# Minibinder variants against a bacterial polymerase beta nucleotidyltransferase domain-containing protein

Target sequence: MRFLKERLPISFLRLTLVKQWKMLSGWWNLLKTLSDRPEVNRLERFLHALVDRHSEELEFVVLFGSMARGNWSRGSDYDLLIGLRDEDDKRLIDRMAEFSPPADMDVEVFPYDRGEWQRMFREYHPLLLEALEYGVVLWDQGAFADMRETFRQWRESGRVQPWRSGWKIADSAA

Starting binder sequence: MAEALRRQRGPFPPLTPAERERARRTMARARRRLRRARRRGDALKVARLSEVIVLAEAVEPVTEPR

This is the structural model for those sequences.
């Protein structure tokens, strides 16, 4: 007993805590934010399988659209923004086929590789801006949180503002 | 020459019959979801699904417009 090091190695503790924190955060959002959404148990099972199959390549999974905003209706989809850690050489439609649920689920996936979602961020792509403003984070290795912090600064400075049903971008840098 | 063909088409290996069928079903689903989004006036979803379809058509030859 007394010869165990007084603490585990920092790298071991950080890895374990990071994995637990990410699982609990995703689970907390399902329990607290999404508990009244239709068929949320099926969504949970799909997300668990998705992370199980793709954990090494996933950077983030974020719910957006009406289910995230809370203005859903019967027949609304769960819209999932998926960011990959690395660039790949796949077409978007092939990635969608790889990440999609069974055909009988109302889930749409939008899986972008690293170069794609980084470009979408630089170019103020409306899908990503909606996810940054209203999204419910289900899985994040850190990149989505980093973008959300920059996006918050853009909102505070007026660089990015809601405009009718979309976004207005003030050109403050050329 | 097989390697050169890979480079010219990008790094996409030829699809297996199963992969081609999955892609076809996914495209059909995307088109159905696009029509639904148009009926509901969901402009953001129309833009998202239109982008998916345009990108898929630009990369692969499409002989059957809908």
């Amino acid at each position: 007993m007394r010869f165990l090091k007084e603490r585990l190695p920092i790298s071991f503790l950080r890895l374990t805590l990071v994995k637990q924190w990410k699982m609990l955060s995703g689970w907390w959002n399902l329990l607290k934010t999404l508990s009244d959404r239709p068929e949320v148990n099926r969504l949970e099972r799909f997300l668990h399988a998705l992370v199980d199959r793709h954990s090494e390549e996933l950077e983030f999974v974020v719910l957006f659209g009406s289910m995230a905003r809370g203005n859903w209706s019967r027949g609304s989809d769960y819209d999932l923004l998926i960011g990959l850690r690395d660039e790949d050489d796949k077409r978007l439609i092939d990635r969608m086929a790889e990440f999609s649920p069974p055909a009988d689920m109302d889930v749409e996936v939008f899986p972008y590789d690293r170069g794609e979602w980084q470009r979408m961020f630089r170019e103020y792509h409306p899908l990503l801006l909606e996810a940054l403003e209203y999204g419910v984070v289900l899985w994040d290795q850190g990149a989505f949180a980093d973008m959300r912090e920059t996006f918050r600064q853009w909102r505070e400075s007026g660089r990015v503002q809601p405009w009718r049903s979309g976004w207005k971008i003030a050109d403050s840098a050329a | 020459m097989a390697e050169a063909l890979r480079r010219q088409r990008g790094p996409f290996p030829p699809l297996t019959p199963a992969e081609r069928e999955r892609a076809r079903r996914t495209m059909a689903r995307a088109r159905r979801r696009l029509r639904r989004a148009r009926r509901r006036g969901d402009a953001l979803k129309v833009a998202r699904l239109s982008e998916v379809i345009v990108l898929a058509e630009a990369v692969e030859p499409v002989t059957e417009p809908r």

All structures and binding outcomes described here come from computation, and none has been measured.

## The binder's loops

The first variant, V59Y, ranks far better than the starting design. In the binder's C-terminal loop, Val59 rests against the target's Arg91. Tyr59 keeps that contact and adds a hydrogen bond through its backbone. Elsewhere in the binder, Ala56 gains a backbone hydrogen bond to the same arginine, Pro61 settles against it, and Leu15 meets target Asp94, while contacts with target Gly75 and Glu130 are lost. The gain may reflect a better fit of the whole segment around Arg91. V59Y becomes the template, the running best on which further mutations are made.

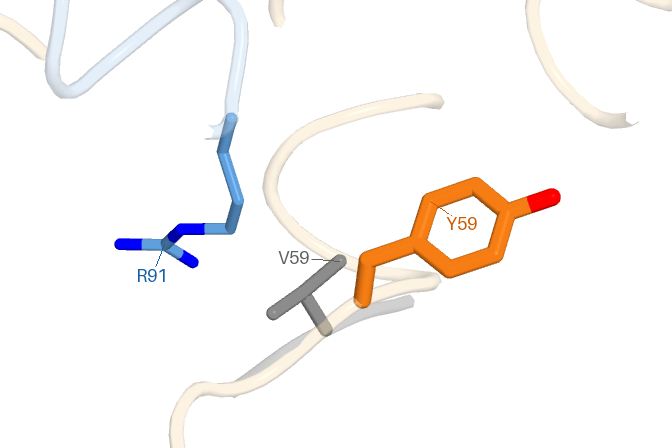
V59Y beside target Arg91, with the old side chain in gray, the new one in orange and the target in blue. The close-ups each come from a single predicted structure, whose polar contacts are dashed; the text goes by what most predictions agree on, which may be fewer bonds.

With L15T, computed binding goes down sharply, and the template is unchanged. Leu15, in the binder's N-terminal loop, lies against target Asp94, whereas threonine only grazes Asp94 and Arg91. Binder Ala56 and Pro61 also lose their hold on Arg91, and new contacts elsewhere do not compensate. The shorter, more polar side chain probably cannot fill the space that leucine occupies.

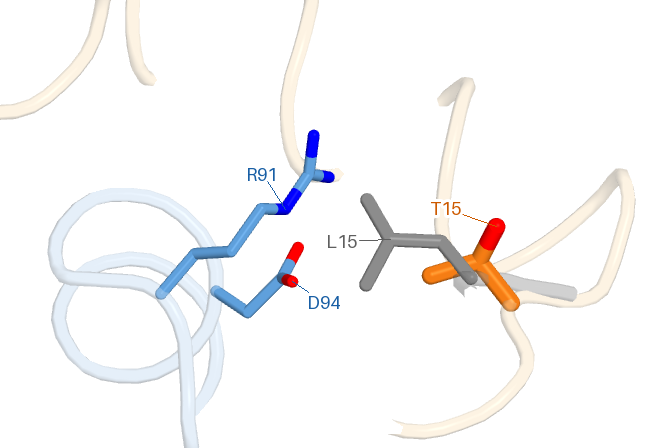
L15T, shown with target Arg91 and Asp94.

M1Y is far inferior by the score and is set aside. The binder's first residue touches target Pro126 as methionine but finds no lasting partner as tyrosine. Further along the loop, Leu5, Phe12 and Leu15 part from target Met120, Asp89 and Asp94, respectively. A rigid ring may fit poorly where a flexible chain can adapt, disturbing the loop beyond it.

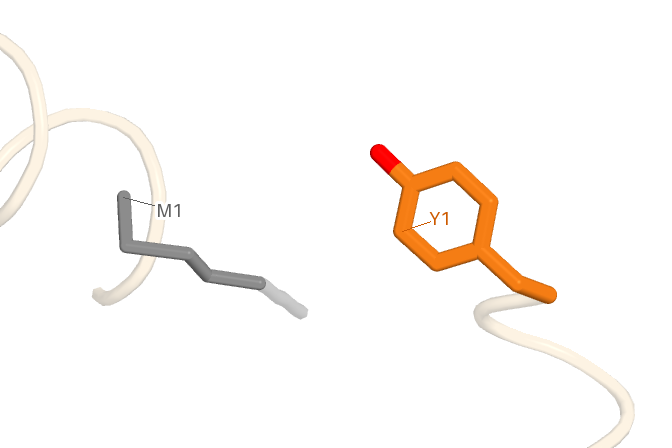
M1Y, with the old binder laid onto the new pose and no target residue near enough to draw.

F12D is predicted to weaken binding greatly, so phenylalanine stays. In the template, binder Phe12 lies across the target loop formed by Asp89, Lys90 and Arg91. The variant cannot be placed reliably on the target, so its contacts are unknown. Plausibly, aspartate both removes a broad packing surface and brings a negative charge too near Asp89.

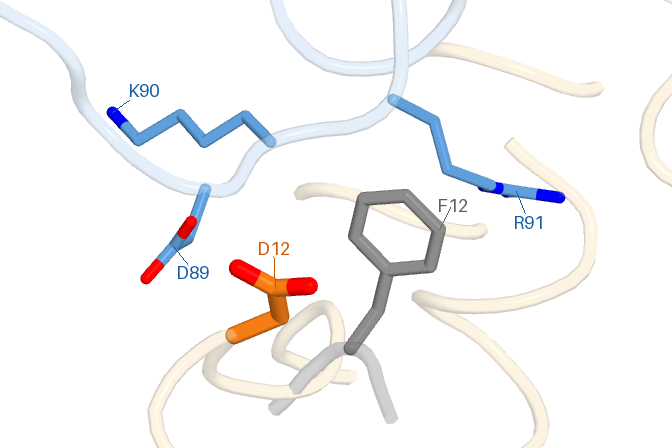
F12D laid onto the earlier design's pose, with target Asp89, Lys90 and Arg91.

The modelled interface deteriorates markedly with P61E, which is not kept. Binder Pro61 leans on target Arg91, but glutamate makes no stable contact, despite its complementary charge. The hydrogen bond from binder Ala56 to Arg91 disappears too, as does the packing of binder Leu5 and Leu15 against the target. A long, charged side chain may be a poor fit here, and opposite charges alone do not ensure a salt bridge.

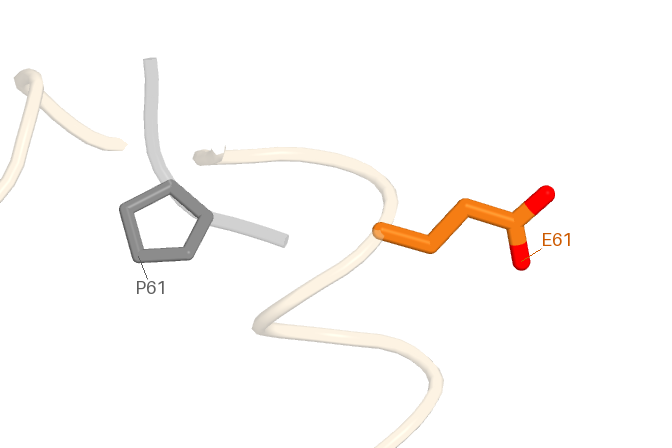
P61E, with the old binder superposed on the new pose and no target residue within drawing range.

One position earlier, E60P is superior by the score. Binder Glu60 forms a salt bridge with target Arg91 in the starting design, but in the template it only brushes that residue, as does proline. Binder Gln8 gains a hydrogen bond to target Glu116, while Tyr59 loses its backbone bond to Arg91. These contacts do not clearly explain the result, though proline may help by restricting the loop's backbone. The template is now V59Y/E60P.

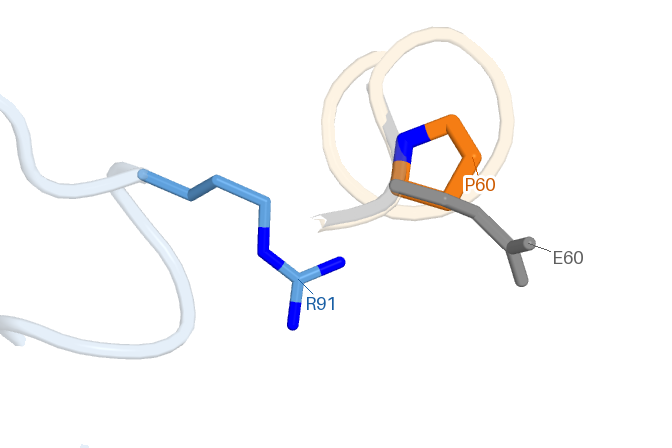
E60P next to target Arg91.

F12Y leaves computed binding about where it was, and the template keeps Phe12. Tyrosine covers the same target residues as phenylalanine: Asp89, Lys90 and Arg91. Set beside F12D, this suggests that the site favors a large aromatic surface and is indifferent to an added hydroxyl.

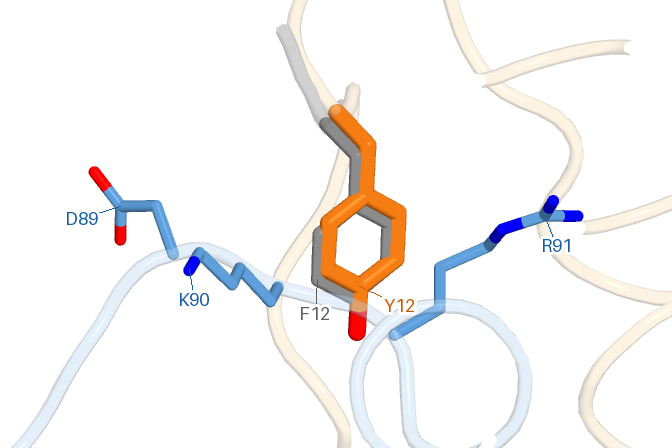
F12Y against target Asp89, Lys90 and Arg91.

The neighboring mutation P13D ranks far worse and is dropped. Binder Pro13 sits against target Asp89, whereas aspartate holds no consistent contact, and the binder shifts on the target. Its Leu5 leaves target Tyr112, Glu116 and Met120, while its Arg40 and Leu44 pick up contacts. Repulsion from Asp89, the loss of proline's rigidity, or both could be responsible.

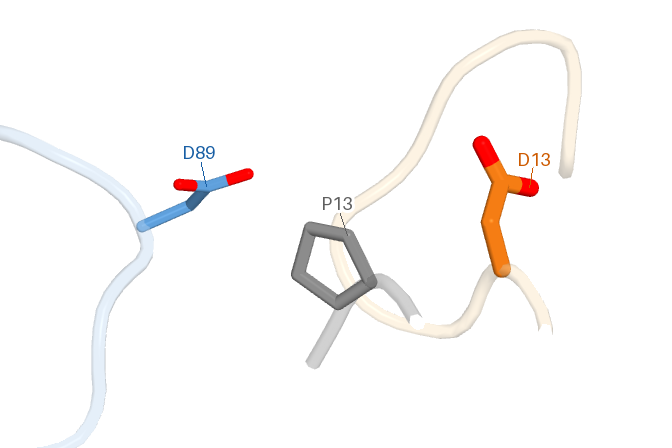
P13D, shown with target Asp89.

## The helical face

R48I is predicted to strengthen binding. Arg48, on the binder's second helix, lies against target Phe64, Phe110 and Leu127 and forms salt bridges with Asp79 and Glu130. Isoleucine gives up the bridges but keeps the hydrophobic contacts. Binder Leu44 now meets target Pro126 and Glu130, and binder Lys45 presses against Asp79, although polar links to target Gly75, Asp77 and Val107 are lost. A compact nonpolar side chain appears to suit this patch better than a charged one, which is costly to remove from water. The template becomes V59Y/E60P/R48I.

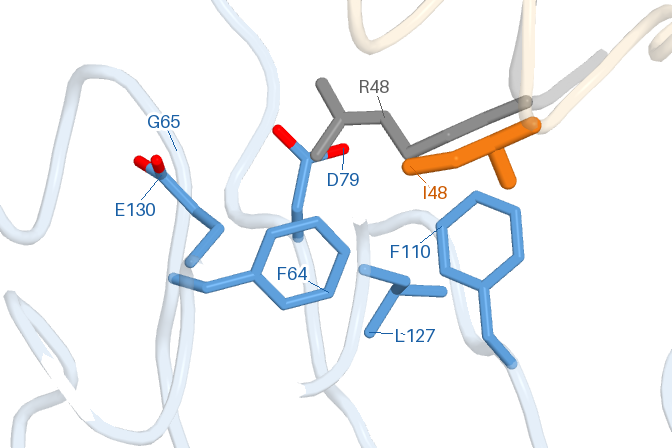
R48I among target Phe64, Asp79, Phe110, Leu127 and Glu130.

On the first helix, R29K ranks level with the template and is not adopted. Binder Arg29 donates a hydrogen bond to the backbone of target Met105 and pairs with Glu108. Lysine bonds to the backbone of target Val107 instead. Either long, basic residue seems adequate, and this particular salt bridge appears dispensable.

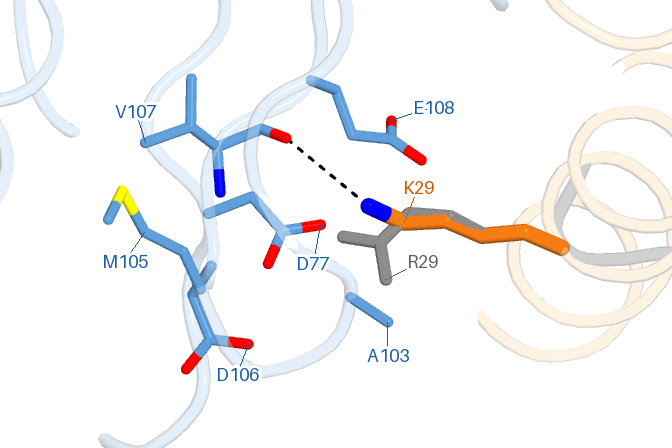
R29K with nearby target residues, including Met105, Val107 and Glu108.

## Around target Arg91 and Ile93

P61A makes no appreciable difference to the score, so Pro61 remains. Alanine has only slight contact with target Arg91, and the backbone hydrogen bond to that residue passes from binder Ala56 to Tyr59. Proline is thus not required in this template. The cost of P61E may stem from glutamate's size or charge, although that variant also lacks Pro60, which limits the comparison.

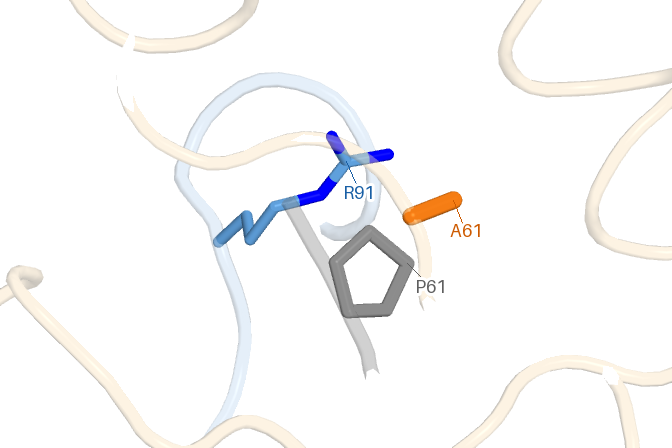
P61A beside target Arg91.

With A23V, the modelled interface neither improves nor deteriorates, and alanine is retained. Ala23, on the binder's first helix, skims target Arg91, Ile93, Asp94 and Ala97. Valine makes firmer contact with Ile93, and binder Tyr59 regains its backbone bond, but binder Pro13 and Leu15 lose touch with target Asp89 and Asp94. The gains and losses may simply cancel.

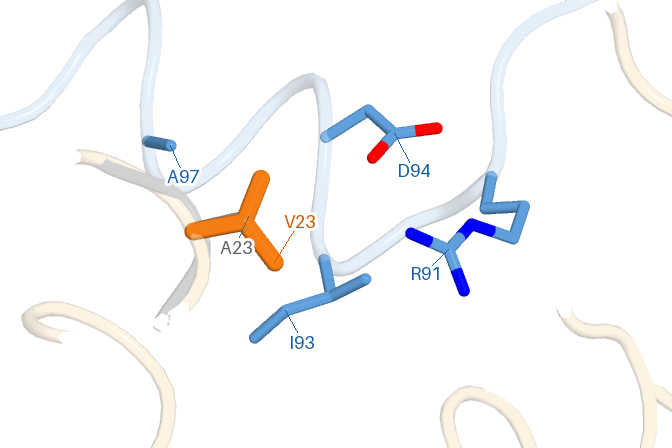
A23V facing target Arg91, Ile93, Asp94 and Ala97.

Y59D ranks about the same as the template, which keeps Tyr59. At this stage the tyrosine makes only glancing contact with target Arg91, and aspartate does likewise. The large gain from V59Y therefore need not come from the aromatic ring. Removing the beta-branched valine may be what helps the loop, or the later mutations may have made this position less important.

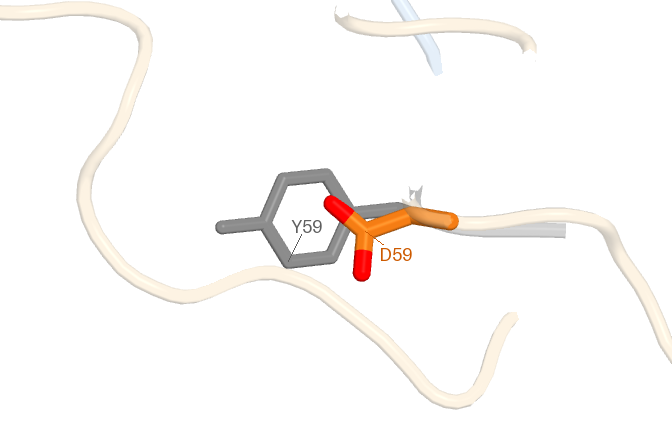
Y59D, with no target residue close enough to appear.

## The edges of the interface

Computed binding holds steady with R9I, and the mutation is not carried forward. Neither arginine nor isoleucine at this position in the binder's N-terminal loop engages the target consistently, which probably explains why so large a chemical change matters so little. Binder Gln8 gains packing against target Glu116, to no evident benefit.

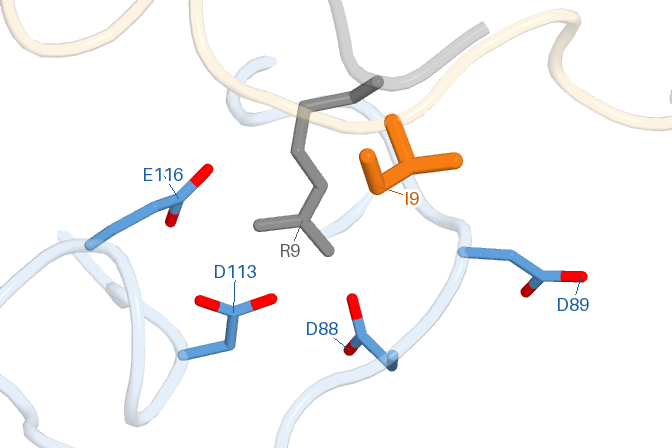
R9I, shown with target Asp88, Asp89, Asp113 and Glu116.

E3A is roughly equal by the score, leaving the template as it is. Binder Glu3 has no settled partner, and alanine only just reaches target Glu123. The negative charge near the binder's N-terminus seems to contribute little either way.

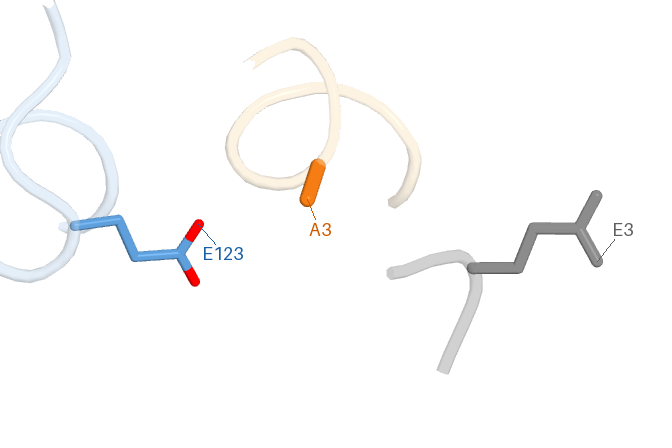
E3A near target Glu123, with the old binder laid onto the new pose.

E51I is predicted to leave binding essentially unchanged, so Glu51 stays. From the binder's second helix, the glutamate lies against target His125 and forms a hydrogen bond with it. Isoleucine loses both interactions, while binder Met1, Arg29 and Leu44 gain contacts with target His125, Val107 and Leu127, respectively. Either these compensate or the original bond is worth little.

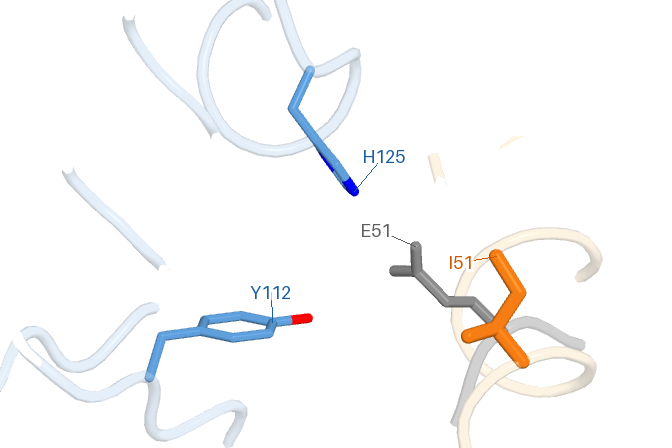
E51I with target Tyr112 and His125.

L5V ranks alongside the template and is not taken up. Although binder Leu5 touches the target in earlier templates, neither leucine nor valine does so persistently in this one. Binder Pro13 loses its contact with target Asp89 at no clear cost, which suggests that P13D suffers from more than the loss of that contact.

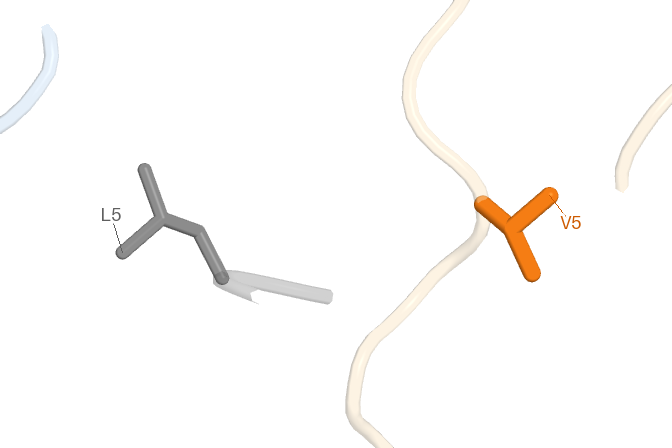
L5V, with the old binder overlaid on the new pose and no target residue near enough to show.

## The interface as a whole

The best design overall is V59Y/E60P/R48I, which ranks far better than the start and has a confidently predicted interface.

Final binder sequence: MAEALRRQRGPFPPLTPAERERARRTMARARRRLRRARRRGDALKVAILSEVIVLAEAYPPVTEPR

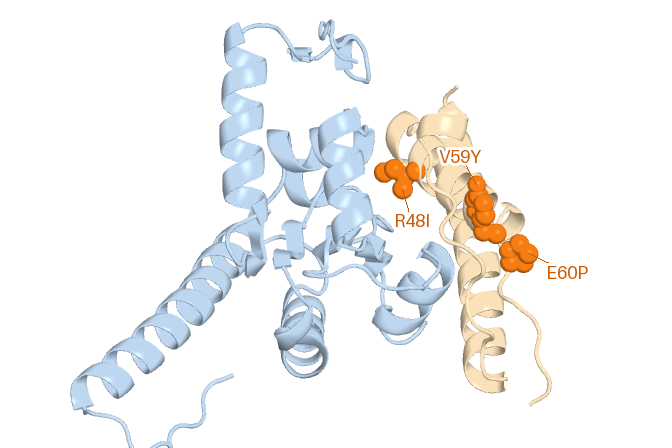
The final complex, with the target in pale blue, the binder in pale orange and the side chains that differ from the start as orange spheres.

The predictions favor a binder whose second helix presents nonpolar side chains to the target's hydrophobic surface. Isoleucine is preferred to arginine at position 48, against target Phe64, Phe110 and Leu127, and binder Thr26, Leu44, Leu49, Val52 and Ala56 extend the packing. Alongside, binder Arg29, Arg33, Arg36 and Lys45 offer positive charge to the target's acidic Asp77, Asp79, Asp106 and Glu108. Of these supporting positions only 29 is varied, and it accepts lysine; the roles of the others rest on modelled contacts alone.

Around target Asp89 to Asp94, the predictions favor an aromatic ring at binder position 12, proline at 13, leucine at 15 and proline at 60. Tyrosine outranks valine at 59, although in the final template aspartate serves about as well, as does alanine at 61. Positions 3, 5, 9, 23 and 51 tolerate the substitutions tried. The changes to avoid are acidic residues at 12, 13 and 61, threonine at 15 and tyrosine at 1, all in the binder's loops and each predicted to weaken binding greatly.